# Substitutions in a minibinder modelled against a Chloroflexota metallopeptidase family protein

The starting design was a 74-residue minibinder directed at a metallopeptidase family protein from unclassified Chloroflexota. The target sequence may represent a single domain.

Target: MDMPLSRWFRGGAPTRRDRVVKALQQARDGDADGAIATIAERFSDALAELRGLPGAADAGWLRLAARLAYRAGDMPVAADFAQQALAGDEDAATWNLLGRIRVWLKNDDAVTAFRRAASLRPQDYGVPYRVSRDRFARLAEQALAGIPEAFQAQMSNTLIVVDDLPDIEAVREGEDPDLLGLYEGATVLEHGLPERIVLYQRNHENVVSDDRELAEEVRETMRHEVGHHFGMAEDELPY

Starting design: PRTEIFEMSVGKLNVRIRITQDGDMLLVVAHIERRSTGHILILLQKFDMRDPRFAADLQEFADIAERLVERELR

Predicted complex (target, then binder):
């Protein structure tokens, strides 16, 4: 549950302003990533609210602004805020965010940002492990082939789509830019084509440091998305 | 298990079909890749060759793969 139930029952739902004020305090306390859960949705509106608050654009403010812009799909603005935050007081989480933003922007300096995050907190961050599209496609096949035979027998045709990143327009409408996979049902597909499982290669690579970890991450994403295909997401998934 | 690979170019697409047979089970994988972007579609189905529907199901797989190629060429 993304929000405590007590918020929804004790004095009404928090306003966007209330959520932004709390998120700003979380970012100032060093938890800008956790602040995103407090915001929950409509990240471009939340950024506009943050810009309207009185006070200085300190490091906490800049870290929150960068994350809000990133979640809203405004990657140039996200990069600008992240760079400003790092010029004042660098932190590993913001370097890692800037790396991910630069992947979206197709900026060759993404690896430099990831490497800096790994240097600051090597237990928490690594340098992304990049593979060819062919290697990633084979990992996706192997992951699907490894799904229990009972599930495979019930799948007549399975369509896997491999893209680098989520669609930027979907991110601007609220989709998570860090999404690993997506199940697309019949309402998205052309008539007579199978339902499909989408895997986002760059987002997988960003969270792993070697081939074994990549294979494991792809396998876990595939298992989760197959569960959605069968309507098993909550109580029937093997994990 | 025995594996065969068939590769072809269809306009801007690279199409690769891999067929792996293990006993009576057949795994068929079609890769349809747009060369310019690396966008790839993977159609995968496992067949039991003893199933009386095997030939019909394999033909349906081929028909779906052909429709995917046609869509991607647009």

All structures and outcomes were computed, so statements about binding describe how good an interface looked in prediction, without support from experiment.

The binder's fourth strand paired with a target strand, its I40, L44 and I42 forming backbone hydrogen bonds with target V162, T158 and I160, respectively. On one side, binder R16 and R18 made salt bridges to D134 and E141 of a target helix. On the other, the binder's helix lay against target loops carrying N157, E190, G192 and P194. Each mutant was made from, and compared with, the best design so far, called the template.

## 1. I64S

The helix substitution I64S came out far behind in the prediction. Isoleucine had rested against target N157 and P194, whereas the serine mutant could not be placed reliably. A small polar side chain probably left this patch without the nonpolar cover it needed.

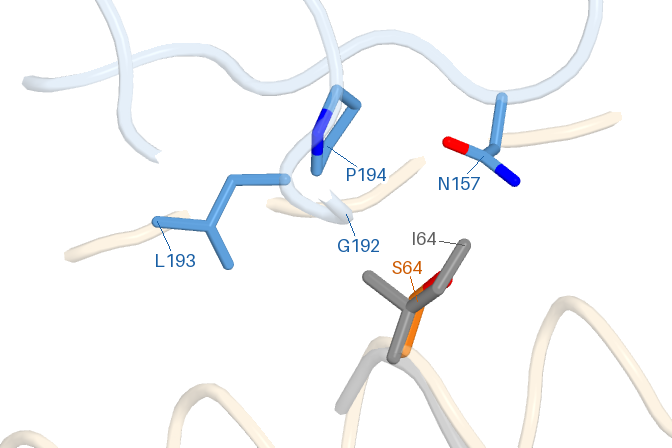
Binder I64S is shown with the old side chain in gray, the new one in orange, and target N157, G192, L193 and P194 in blue. Here and below, any dashes link polar atoms that lie close in one sampled model; the text counts only contacts that most of the models share.

## 2. F61T

F61T, in the same helix, was disfavored by the calculation. Phenylalanine had only grazed target N157, yet no dependable binding pose emerged with threonine. So slight a contact hardly explained the result, and the ring may instead have supported the binder's own fold.

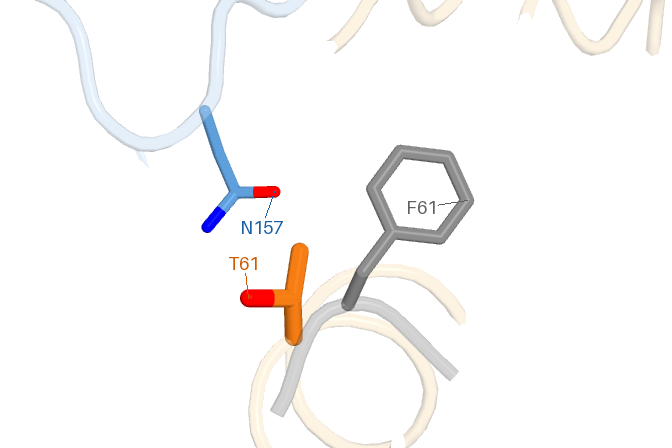
Binder F61T is laid onto the template's pose beside target N157.

## 3. R18N

On the second strand, R18N left the prediction about where it was. The salt bridge to target E141 disappeared, and asparagine found no lasting partner, suggesting that this ion pair contributed little overall. The template kept arginine.

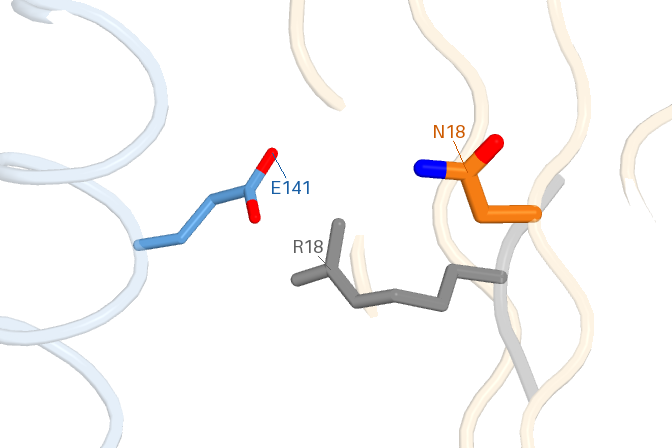
Binder R18N is shown with target E141.

## 4. R67W

The helix mutant R67W was about as likely to bind as the template, by the model, and was not retained. Arginine had touched target G192 and hydrogen-bonded to its backbone. Tryptophan lay against target L193 instead, while binder R71 lost its salt bridge to target E190. New nonpolar contact may have offset the polar losses.

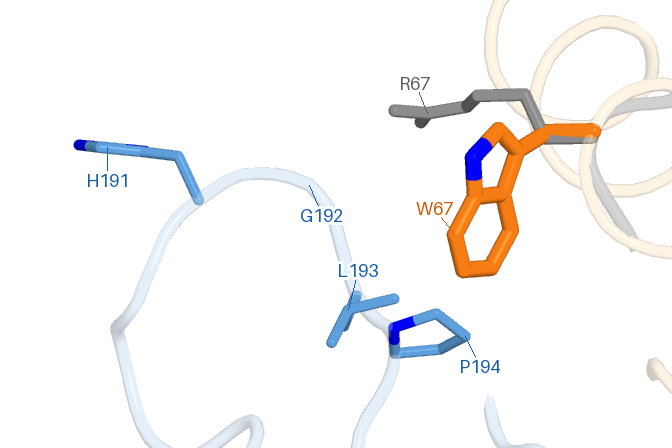
Binder R67W appears beside target H191, G192, L193 and P194.

## 5. Q45Y

Q45Y, on the fourth strand, made the design less likely to bind, by the model. Glutamine had fitted against target S156 and N157, hydrogen-bonding to both, in the case of S156 through the backbone. The tyrosine mutant had no trustworthy pose, perhaps because its rigid ring was too bulky for this loop.

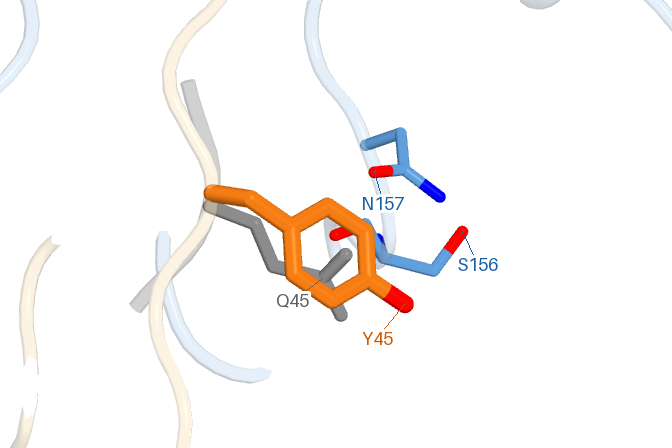
Binder Q45Y is superimposed on the template's pose, with target S156 and N157.

## 6. L41R

The calculation disfavored L41R, also on the fourth strand. Leucine had made nonpolar contact with target V161, and with arginine the placement of the binder became uncertain. A charged group was presumably a poor partner for valine, which offers nothing to compensate for the water that a charge sheds on burial.

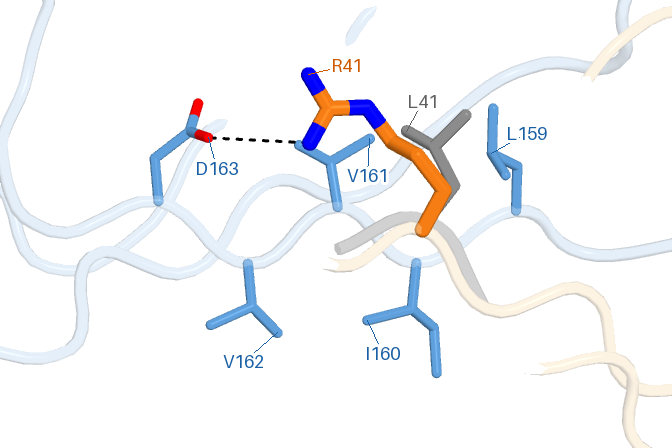
Binder L41R is drawn with target L159, I160, V161, V162 and D163.

## 7. Q45N

With Q45N, the design came out far ahead in the prediction. Asparagine, one methylene group shorter than glutamine, still lay against target S156 and N157 and kept the hydrogen bond to N157, although the bond to the S156 backbone was lost. Elsewhere, binder L41 gained contact with target L159. The shorter amide may have let the paired strands settle together more closely. This mutant became the template.

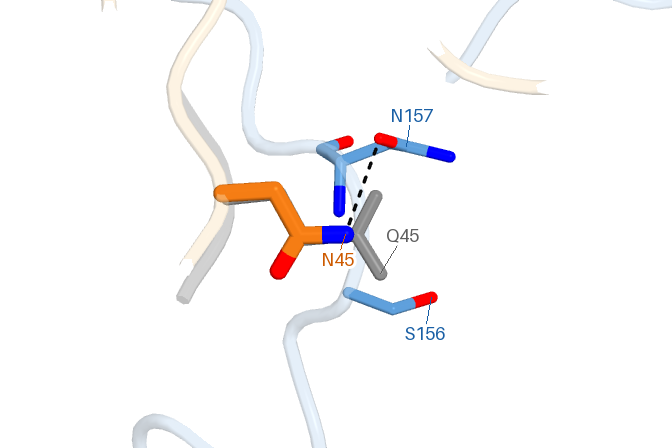
Binder Q45N is shown beside target S156 and N157.

## 8. F61I

F61I was strongly disfavored by the calculation. Isoleucine met target N157 more fully than phenylalanine had, but binder L44 lost its backbone hydrogen bond to target T158. Packing of binder H31 against target E141 and of binder L43 against target N157 also lapsed, and binder E33 approached the like charge of target D134. Together with F61T, this suggested that smaller, β-branched residues could not maintain the geometry that phenylalanine supported.

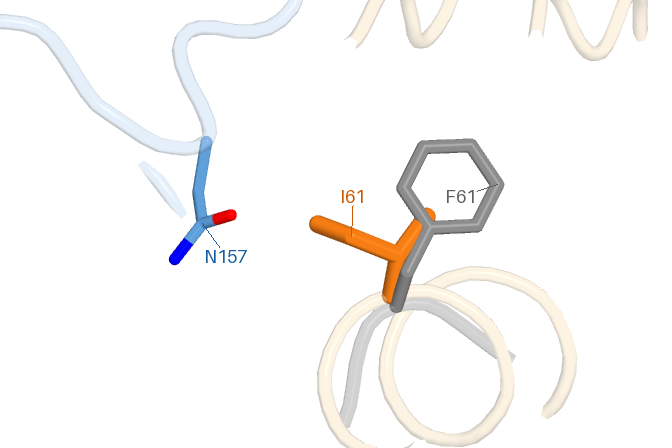
Binder F61I appears with target N157.

## 9. I42Y

In the middle of the fourth strand, I42Y left the design much less likely to bind, by the model. Isoleucine had nestled against target A137 and I160 while pairing with the I160 backbone. No convincing complex was obtained with tyrosine, which probably did not fit between the target's helix and strand.

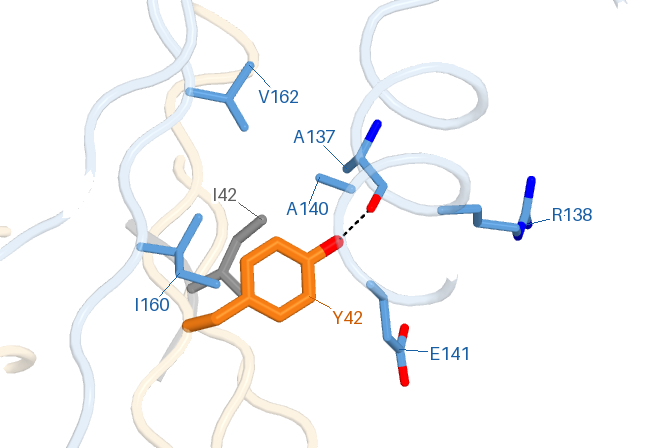
Binder I42Y is shown among target A137, R138, A140, E141, I160 and V162.

## 10. L44Y

Two residues along, L44Y was favored by the calculation. Tyrosine preserved leucine's contact with target L144 and its backbone bond to target T158. Binder K46 gained a salt bridge to target E149, while binder H31 and L43 ceased to pack against target E141 and N157, respectively. These mixed changes gave no clear explanation, though a ring may have covered the helix surface better. L44Y joined Q45N in the template.

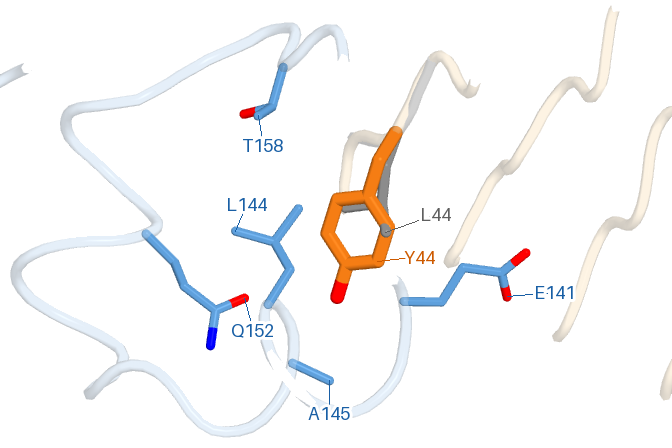
Binder L44Y is drawn with target E141, L144, A145, Q152 and T158.

## 11. N45T

The N45T mutant fell behind the template in the prediction. Threonine hydrogen-bonded to target N157, including its backbone, and binder L43 regained contact with that residue, but asparagine's packing against target S156 and N157 was gone. The fit of a short amide thus seemed to matter more than additional hydrogen bonding, and asparagine stayed.

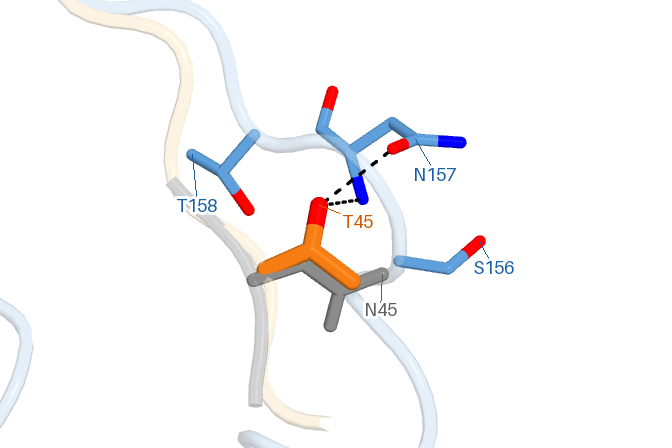
Binder N45T appears beside target S156, N157 and T158.

## 12. I40L

I40L, near the start of the fourth strand, made the design more likely to bind, by the model. Like isoleucine, leucine lay against target R133 and V162 and paired with the V162 backbone, while binder L43 lost contact with target L159. The contacts did not account for the gain, although branching farther from the backbone may have eased the fit. The substitution was carried into the template.

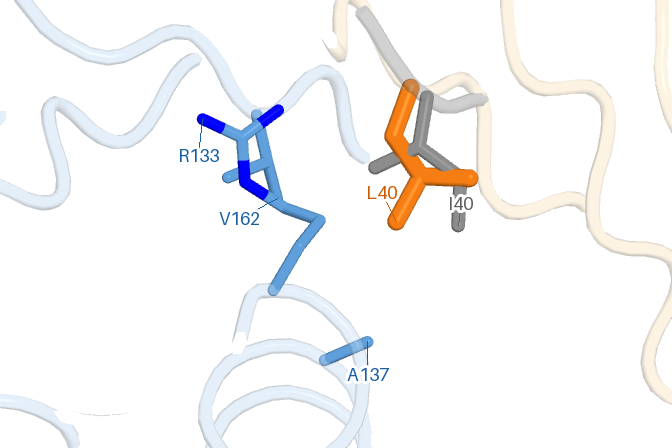
Binder I40L is shown with target R133, A137 and V162.

## 13. Y44H

Y44H came out roughly level in the prediction. Histidine kept the contact with target L144 and the backbone bond to target T158, though binder F61 no longer packed against target N157. Either aromatic ring apparently served, implying that the tyrosine hydroxyl was dispensable. Tyrosine remained in the template.

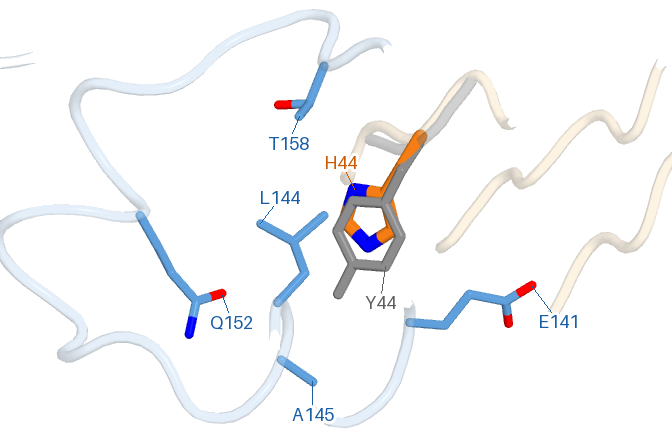
Binder Y44H is drawn among target E141, L144, A145, Q152 and T158.

## 14. K46Q

The calculation neither favored nor disfavored the fourth-strand substitution K46Q. In this template lysine hydrogen-bonded to target Q152, and glutamine did the same. A positive charge therefore seemed unnecessary here, and the template was unchanged.

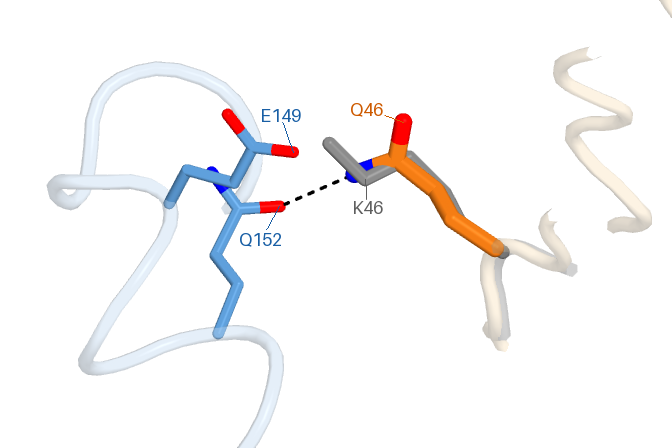
Binder K46Q appears with target E149 and Q152.

## 15. R18Y

By the model, R18Y made little difference to the likelihood of binding, and it was not adopted. Arginine had formed a salt bridge to target E141 while lying against the similarly charged target R138. Tyrosine merely brushed R138, so an attraction and a repulsion were removed together and may have cancelled. Binder I42 gained contact with target E141, while binder F61 lost its packing against target N157.

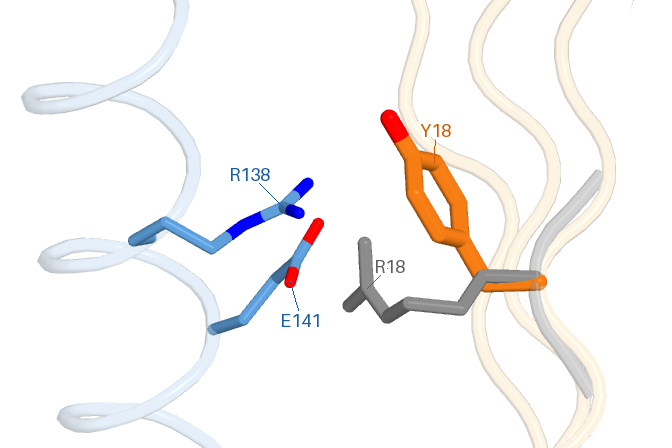
Binder R18Y is shown beside target R138 and E141.

## 16. R18E

The charge reversal R18E ran about even with the template in the prediction. Glutamate inverted arginine's relationships, forming a salt bridge to target R138 and facing a like charge at target E141. Binder R16 also came near the positive target R138, and binder L43 recovered contact with target L159. With opposite target charges side by side, neither sign appeared to hold an advantage, and arginine was kept.

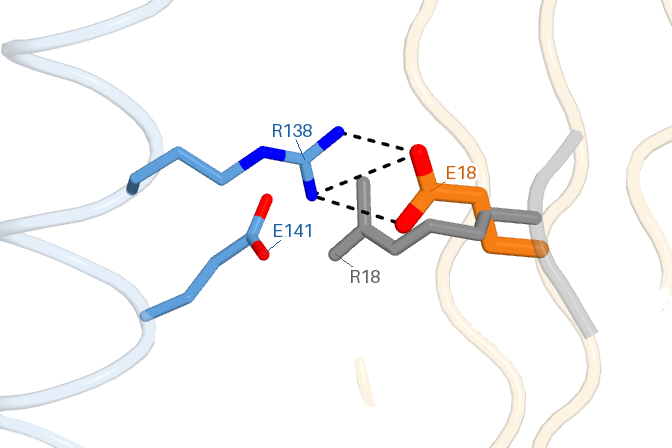
Binder R18E is drawn with target R138 and E141.

## The final design and the target's preferences

The best design of the series carried I40L, L44Y and Q45N. It came out far ahead of the starting design in the prediction, and its interface was modelled with confidence.

Final design: PRTEIFEMSVGKLNVRIRITQDGDMLLVVAHIERRSTGHLLILYNKFDMRDPRFAADLQEFADIAERLVERELR

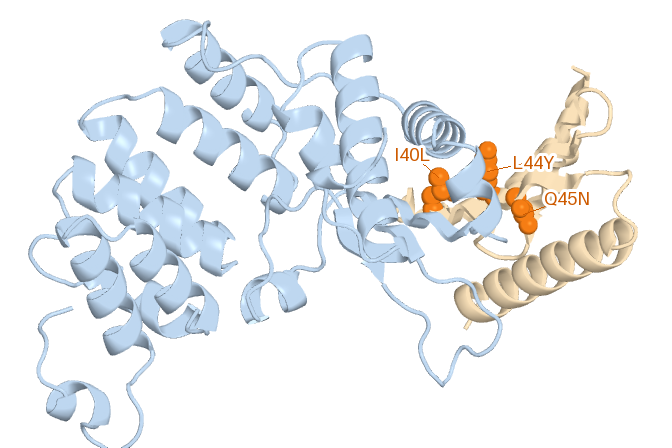
The whole final complex is shown with the target in pale blue, the binder in pale orange, and side chains that differ from the start as orange spheres.

The predictions favored a binder whose fourth strand paired with the target backbone from T158 to V162, with side chains closely matched to the surfaces on either side. Facing the target helix, they preferred leucine to isoleucine at binder position 40, isoleucine to tyrosine at 42, and an aromatic ring, tyrosine or histidine, at 44. On the other face, they favored leucine at 41 and the short amide of asparagine at 45, with F61 and I64 of the binder helix also gathered around target N157. Binder positions 18, 46 and 67 tolerated the substitutions tested, so their positive charges appeared individually dispensable.

By the model, the changes to avoid in the binder were a bulky tyrosine at 42 or 45, threonine or glutamine in place of asparagine at 45, a charged arginine at 41, smaller β-branched residues at 61, and a small polar serine at 64.